Shaping a nanobody against an archaeal L7Ae-family protein

Our target was a protein of the ribosomal L7Ae/L30e/S12e/Gadd45 family from Nitrososphaerota, possibly a single domain of it. The site was a largely helical surface, formed mainly by stretches near the two ends of the chain.

The target sequence: MSKLLAKTLKDAVREKRLVTGARQVMNTAGDSSLVVLSDPNNVALSHKTSESAEKAKVPVMRYGGTSVALGKLCGLQFRVSALAIMGVDDSMVQSIIKENE

The starting nanobody: QVQLQESGGGLVQAGGSLRLSCAASGSPVSEFLVDWDRQAPGKQRELVATITTDGSTFYADSVKGRFTISRDNAKNTVYLQMNSLKPEDTAVYYCNALDFDPSGLLVDYWGQGTQVTVSS

Predicted complex (target, then binder):
């Protein structure tokens, strides 16, 4: 489990630099530093979200836990299948992705 | 349980240096992601520097090239070396340690903070 991702999400929530939900993530992909997807077993909207981020050349990573767990990292009472984080330095983004592998 | 104690703050003239220490007890500090944050009066707390469990470091743009975060595992302490200090660096500096508990819940620990005041 990535401590750097967890820290980055906590900071982004506090600073209002987080967008959750596949549709909002697709709409903001070009302004995002990193897109995070939880459990992609469903499927069509997650796939479209990933494609939108890739087209905008925004890094996409898959969170290894459930959508419920990702929601909890964000301090939310509901599951999160997709989120976008803004305002994260490129070197930190790459370290988050690397730590998650 | 981890306890964190900051020290090394004080009053310094612009252009000067200070080294802050964050001494950990209860667990090896190397097991945590450790931040230095700061909060000036009337301002939101902001991230200053991060050191990861593998030793990678990250800095806010406002301090890059002037501040260095480091870790000494033998002393169970994380440091923030602050050089070329400016009046805008005046703040209370906090260290923060992040981990997950055995059930996967995010747990963080904070020190009480140490005041840094940079006079012009």
């Amino acid at each position: 489990m990535s401590k750097l991702l967890a820290k980055t999400l906590k900071d982004a929530v506090r600073e209002k630099r987080l967008v959750t939900g596949a549709r909002q993530v697709m709409n903001t992909a070009g302004d995002s530093s990193l897109v995070v997807l939880s459990d992609p077993n469903n499927v069509a909207l997650s796939h479209k979200t990933s494609e939108s981020a890739e087209k905008a050349k925004v890094p996409v990573m898959r969170y290894g836990g459930t959508s419920v767990a990702l929601g909890k990292l964000c301090g939310l009472q509901f599951r999160v299948s997709a989120l976008a984080i803004m305002g994260v330095d490129d070197s930190m983004v790459q370290s988050i992705i690397k730590e998650n592998e | 349980q981890v306890q964190l104690q900051e020290s090394g703050g004080g009053l310094v003239q612009a252009g000067g240096s200070l080294r802050l220490s964050c001494a950990a007890s209860g667990s090896p500090v190397s097991e945590f992601l450790v931040d230095w944050d700061r909060q000036a009066p009337g301002k939101q707390r902001e991230l200053v520097a991060t050191i990861t469990t593998d030793g990678s470091t990250f800095y806010a743009d406002s301090v890059k090239g002037r501040f260095t975060i480091s870790r000494d595992n033998a002393k169970n302490t994380v440091y923030l070396q602050m050089n070329s200090l400016k009046p805008e660096d005046t703040a209370v500096y906090y260290c923060n340690a992040l981990d997950f508990d055995p059930s996967g819940l995010l747990v963080d620990y904070w020190g009480q903070g140490t005041q840094v005041t940079v006079s012009s």

Every structure and outcome here came from prediction, and none from measurement. Numbering runs sequentially along each chain rather than by an antibody scheme. Each variant was made from the best design so far, the current lead, and compared with it.

We began with E31V in the binder's CDR1 and F58D in CDR2. The starting design had no reliable pose, so neither old residue had known contacts. Under this pair, predicted binding was worse. The variant had no reliable pose either, and the two effects could not be separated.

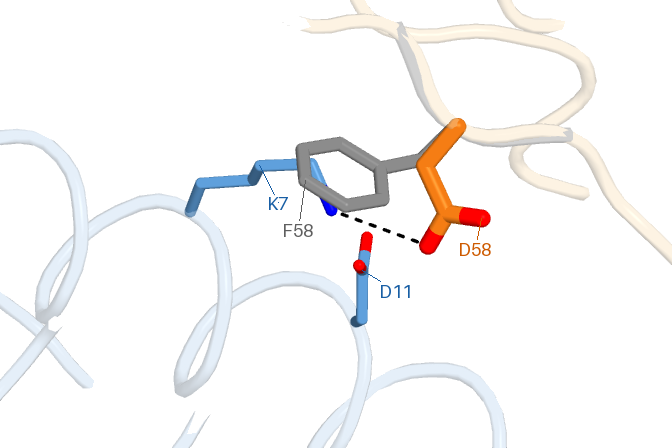
F58D near target Lys7 and Asp11, with the old binder laid onto the new pose, the old side chain gray, the new one orange and target residues blue. The close-ups each come from a single predicted structure, whose polar contacts are dashed; some don't hold up in repeat predictions, and the text doesn't count them.

Next came L33I, at a CDR1 leucine whose partners were likewise unknown. Binding after this change was predicted to be weaker. The complex remained too uncertain to explain why.

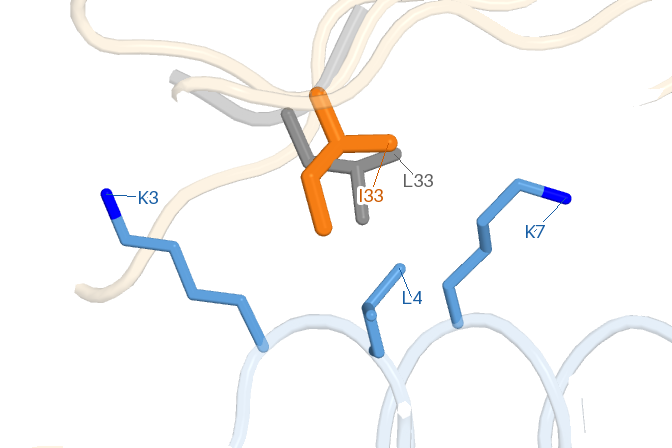
L33I with target Lys3, Leu4 and Lys7.

F32E replaced the neighbouring aromatic residue, also without known contacts, with an acid. The computed verdict was an impaired binder. Again, no trustworthy pose emerged.

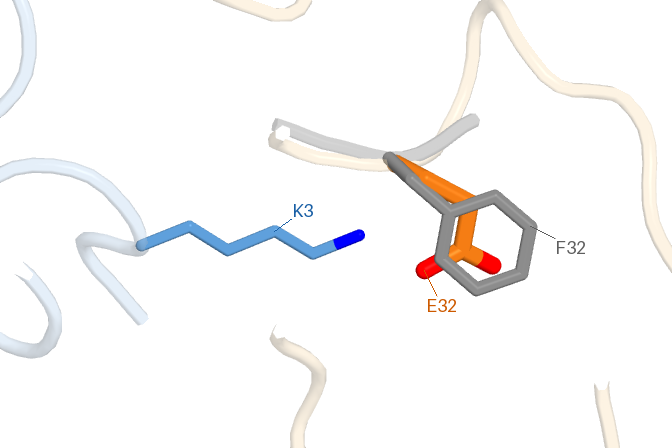
F32E with target Lys3.

Still without contacts to go on, we came to F58L with D108E in CDR3. After these changes, the binder was expected to bind more loosely. Its position stayed unresolved, and the starting design remained the lead.

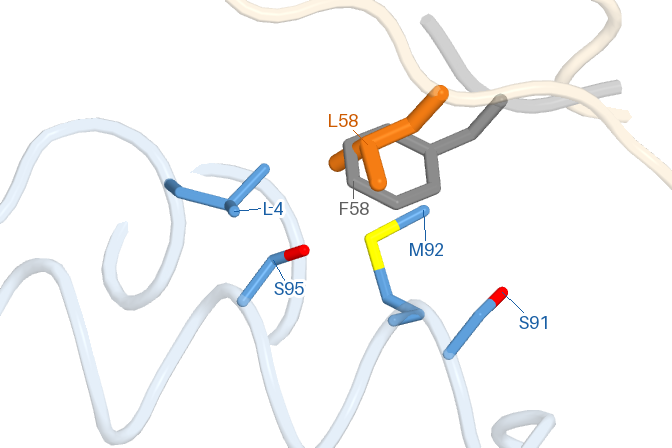
F58L with target Leu4, Ser91, Met92 and Ser95.

D54R reversed the charge of a CDR2 residue with no established partner. This variant outperformed the current lead in predicted binding and replaced it. A credible pose appeared, with Arg54 against target Glu99. Plausibly, a long positive side chain suited that acidic neighbour better than aspartate had.

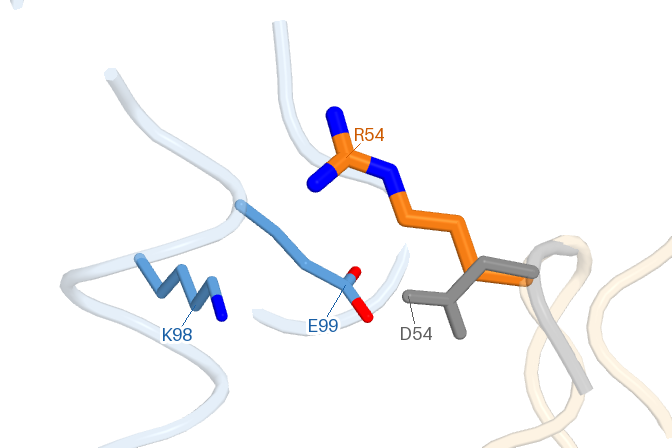
D54R with target Lys98 and Glu99.

L98Y changed a CDR3 leucine that rested on target Lys7. Under L98Y, predicted binding was much better, and the change was kept. Tyr98 still lay against Lys7, while binder Leu106 gained packing on Lys7 and a backbone hydrogen bond to target Lys10. Binder Asp108 lost its salt bridge to Lys10. The larger ring may have helped seat the loop along the helix.

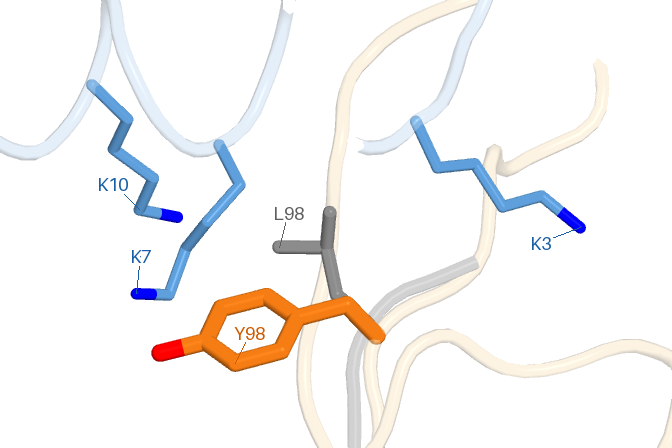
L98Y with target Lys3, Lys7 and Lys10.

The next variant combined L33I and L106M. Leu33 had touched target Lys3, Leu4 and Lys7, while Leu106 had touched Ala6 and Lys7 and bonded through its backbone to Lys10. Binding after these changes was predicted to be far weaker. The pose became unreliable, and either change could have been responsible.

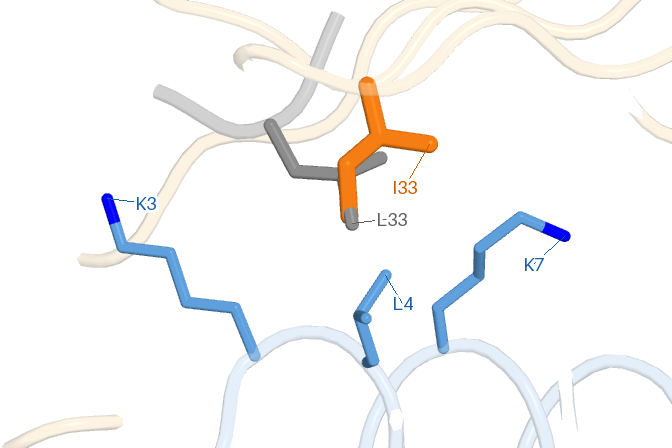
L33I, from the variant also carrying L106M, with target Lys3, Leu4 and Lys7.

L33I was then made alone, removing the same leucine from target Lys3, Leu4 and Lys7. The prediction was a severely impaired binder, again without a dependable pose. L33I was therefore enough to do the damage in this background, perhaps because isoleucine branches closer to the backbone and fitted this loop arrangement poorly.

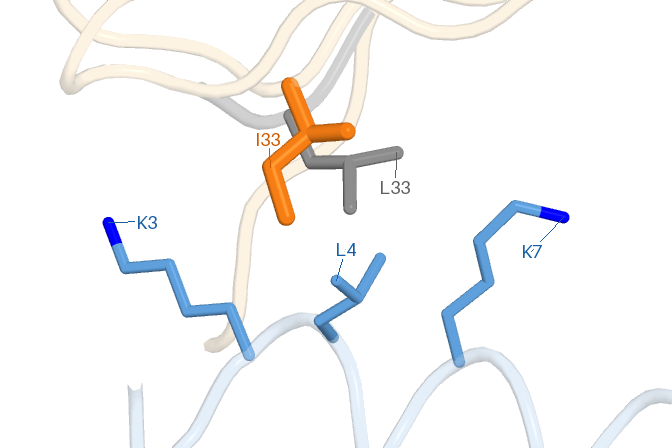
L33I alone, with target Lys3, Leu4 and Lys7.

Then came T53D with L106M. Thr53 had only grazed target Lys3, and Leu106 still met Ala6, Lys7 and Lys10. After these changes, the binder was expected to bind more tightly, and both were carried forward. Asp53 lay against Lys3, though also near the like-charged target Glu99, while Met106 had no consistent contact. Binder Asp99 gained packing on Lys3, and Phe100 shifted from target Met1 to Lys7 and Lys10. The binder lost the Asp35 salt bridge to Lys7 and the Arg54 hydrogen bond to the backbone of target Lys98. The interface had rearranged, and neither change could claim the credit alone.

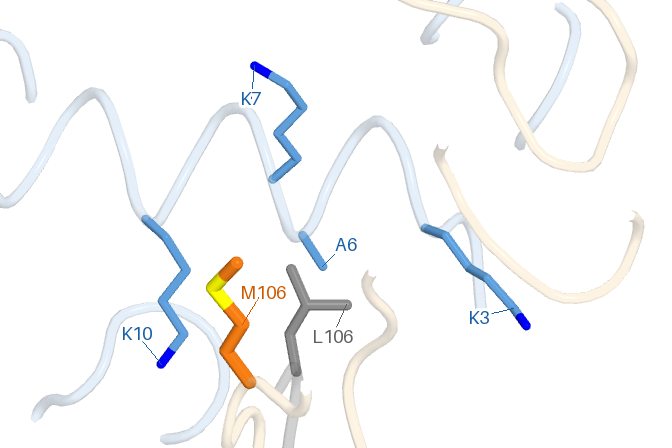
L106M with target Lys3, Ala6, Lys7 and Lys10.

G55R put a large side chain on a CDR2 glycine that just brushed target Glu99. This variant fell far below the current lead in predicted binding. Arg55 found no stable partner, although binder Glu31 gained a salt bridge to target Lys3. The loop may have needed glycine's backbone freedom.

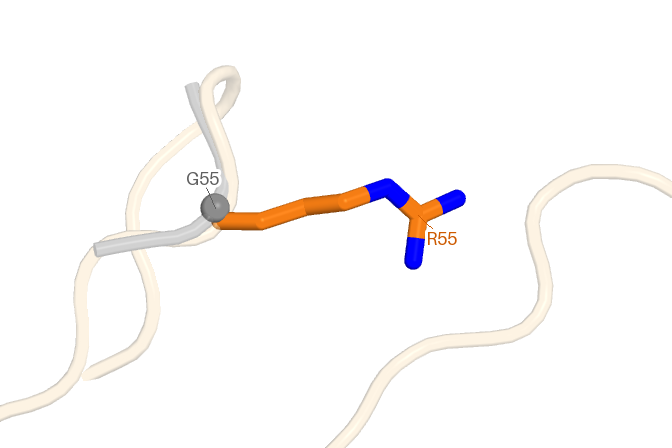
G55R, with no target residue close enough to be drawn.

S56D replaced a serine that hydrogen-bonded to target Glu99. Under S56D, predicted binding was much worse. Asp56 put a negative charge beside Glu99, and binder Thr52 lost its hold on both Glu99 and Leu4. Repulsion probably outweighed the new salt bridges from binder Asp53 to target Lys3 and from binder Lys64 to target Asp89.

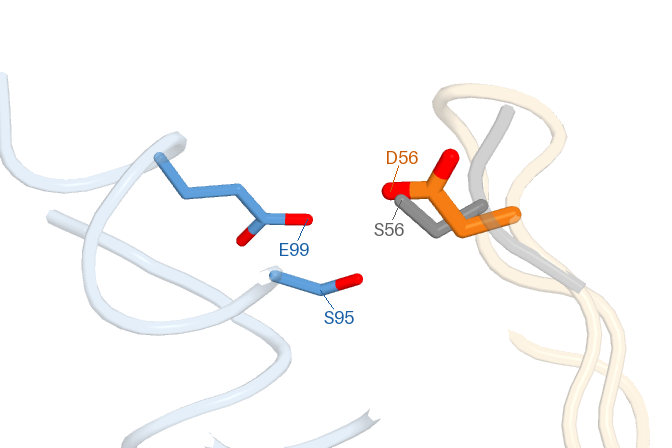
S56D with target Ser95 and Glu99.

L105Q altered a CDR3 leucine with no persistent target contact. Binding after this change was predicted to be about the same, and the lead stayed. Gln105 only skimmed target Lys10, which suggested that little depended on this side chain.

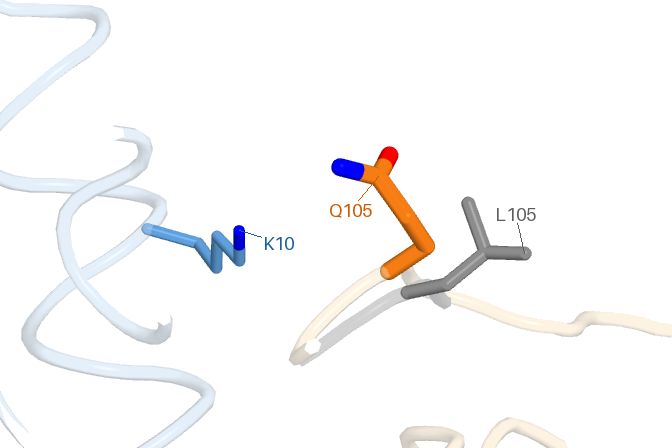
L105Q with target Lys10.

R54N removed the arginine that lay against target Glu99 and hydrogen-bonded to its backbone. The computed verdict was a greatly impaired binder. No convincing pose remained. Like the original aspartate, asparagine presumably lacked the reach and positive charge that suited this spot.

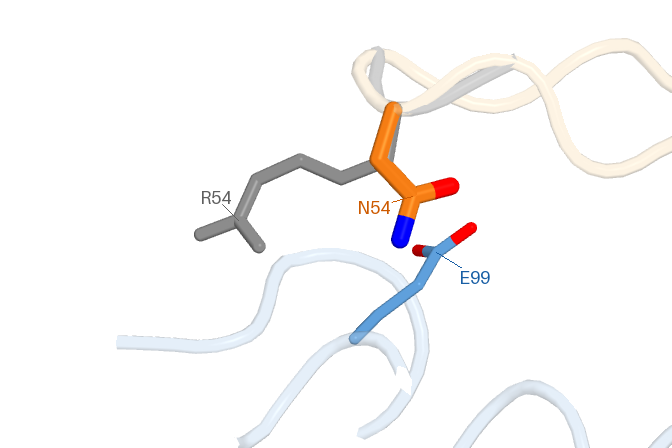
R54N near target Glu99, with the variant laid onto the earlier design's pose.

F100K and G104Y came together in CDR3. Phe100 had covered target Ala6, Lys7 and Lys10, and the Gly104 backbone had hydrogen-bonded to Lys10. After these changes, the binder was expected to bind far more loosely. The pose was no longer reliable. A lysine among lysines could have been repelled, or tyrosine could have strained the loop.

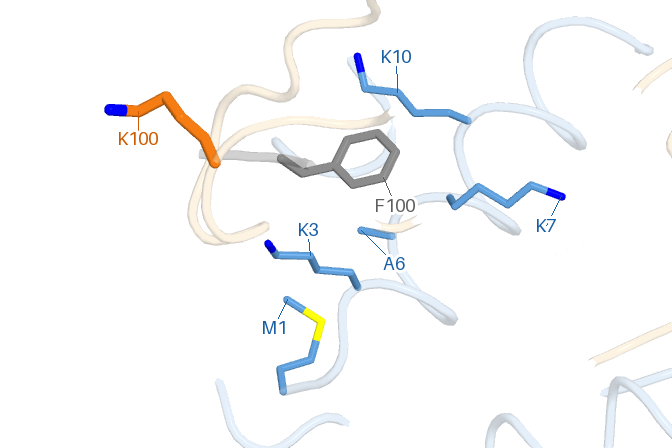
F100K with target Met1, Lys3, Ala6, Lys7 and Lys10.

Another variant combined E31K, L33I and S56N. Glu31 had bonded through its backbone to target Lys3, Leu33 had touched Lys3 and Lys7, and Ser56 had hydrogen-bonded to Glu99. This variant outperformed the current lead in predicted binding, and all three changes were kept. Lys31 and Asn56 preserved those hydrogen bonds, and Ile33 also reached target Leu4. Binder Arg54 formed a salt bridge with Glu99, and Asp35 regained its bridge to Lys7, though close to the like-charged target Asp11. Binder Asp53 no longer sat near Glu99, and Thr52 lost contact with it. No single change was isolated, but isoleucine, previously unfavorable, was evidently tolerated in this new setting.

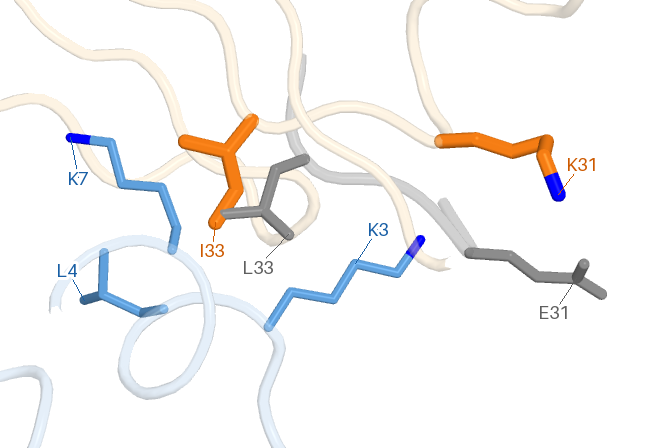
L33I and E31K with target Lys3, Leu4 and Lys7.

N56Y replaced the asparagine that hydrogen-bonded to target Glu99. Under N56Y, predicted binding was far worse. The variant could not be placed with confidence. Tyrosine was probably too bulky where serine and asparagine had fitted.

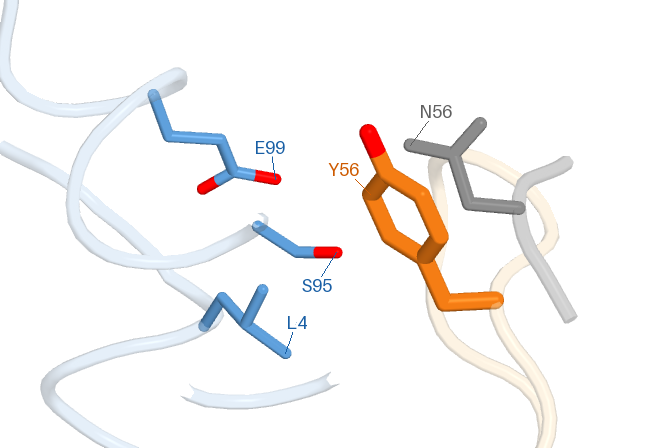
N56Y with target Leu4, Ser95 and Glu99.

T50S removed a methyl group from a CDR2 threonine that lightly touched target Lys7 and Met92. Binding after this change was predicted to be much weaker, and the pose became uncertain. Such faint contacts did not explain so large a loss.

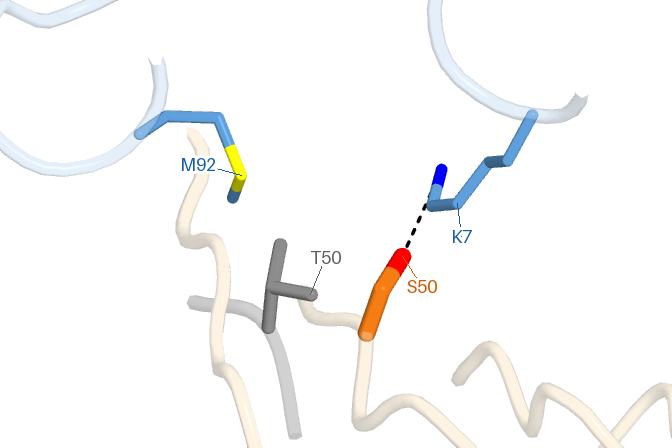
T50S with target Lys7 and Met92.

The best design overall carried E31K, L33I, T53D, D54R, S56N, L98Y and L106M. It had a confidently modelled interface and far better predicted binding than the start.

Its sequence: QVQLQESGGGLVQAGGSLRLSCAASGSPVSKFIVDWDRQAPGKQRELVATITDRGNTFYADSVKGRFTISRDNAKNTVYLQMNSLKPEDTAVYYCNAYDFDPSGLMVDYWGQGTQVTVSS

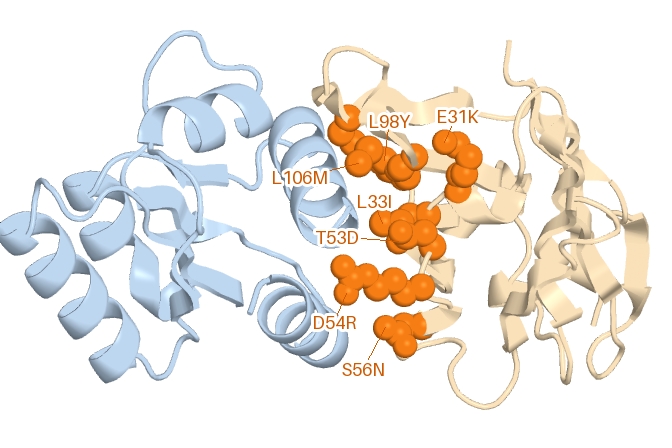
The whole final complex, with the target pale blue, the binder pale orange and the side chains that differ from the start as orange spheres.

So what did this target want? Along its lysine-rich first helix, the predictions favored hydrophobic and aromatic side chains, flanked by acids. Binder Ile33, Phe100 and Met106 together covered target Lys3, Leu4, Ala6, Lys7 and Lys10. Binder Tyr98 lay on Lys7 and Lys10 and hydrogen-bonded to Asp11 and Arg14. Binder Asp99, Asp35 and Asp108 paired with target Lys3, Lys7 and Arg14, respectively.

On the helix near the target's other end, binder Phe58 covered Ser91, Met92 and Ser95. Beside target Glu99, the predictions favored a long positive side chain at binder position 54 and a small, neutral hydrogen-bonding one at 56. They disfavored a short residue at 54, an acid or a large ring at 56, arginine in place of Gly55 and trimming Thr50. At position 33, the preference appeared to depend on the rest of the binder, so isoleucine was supported only together with the changes that accompanied it.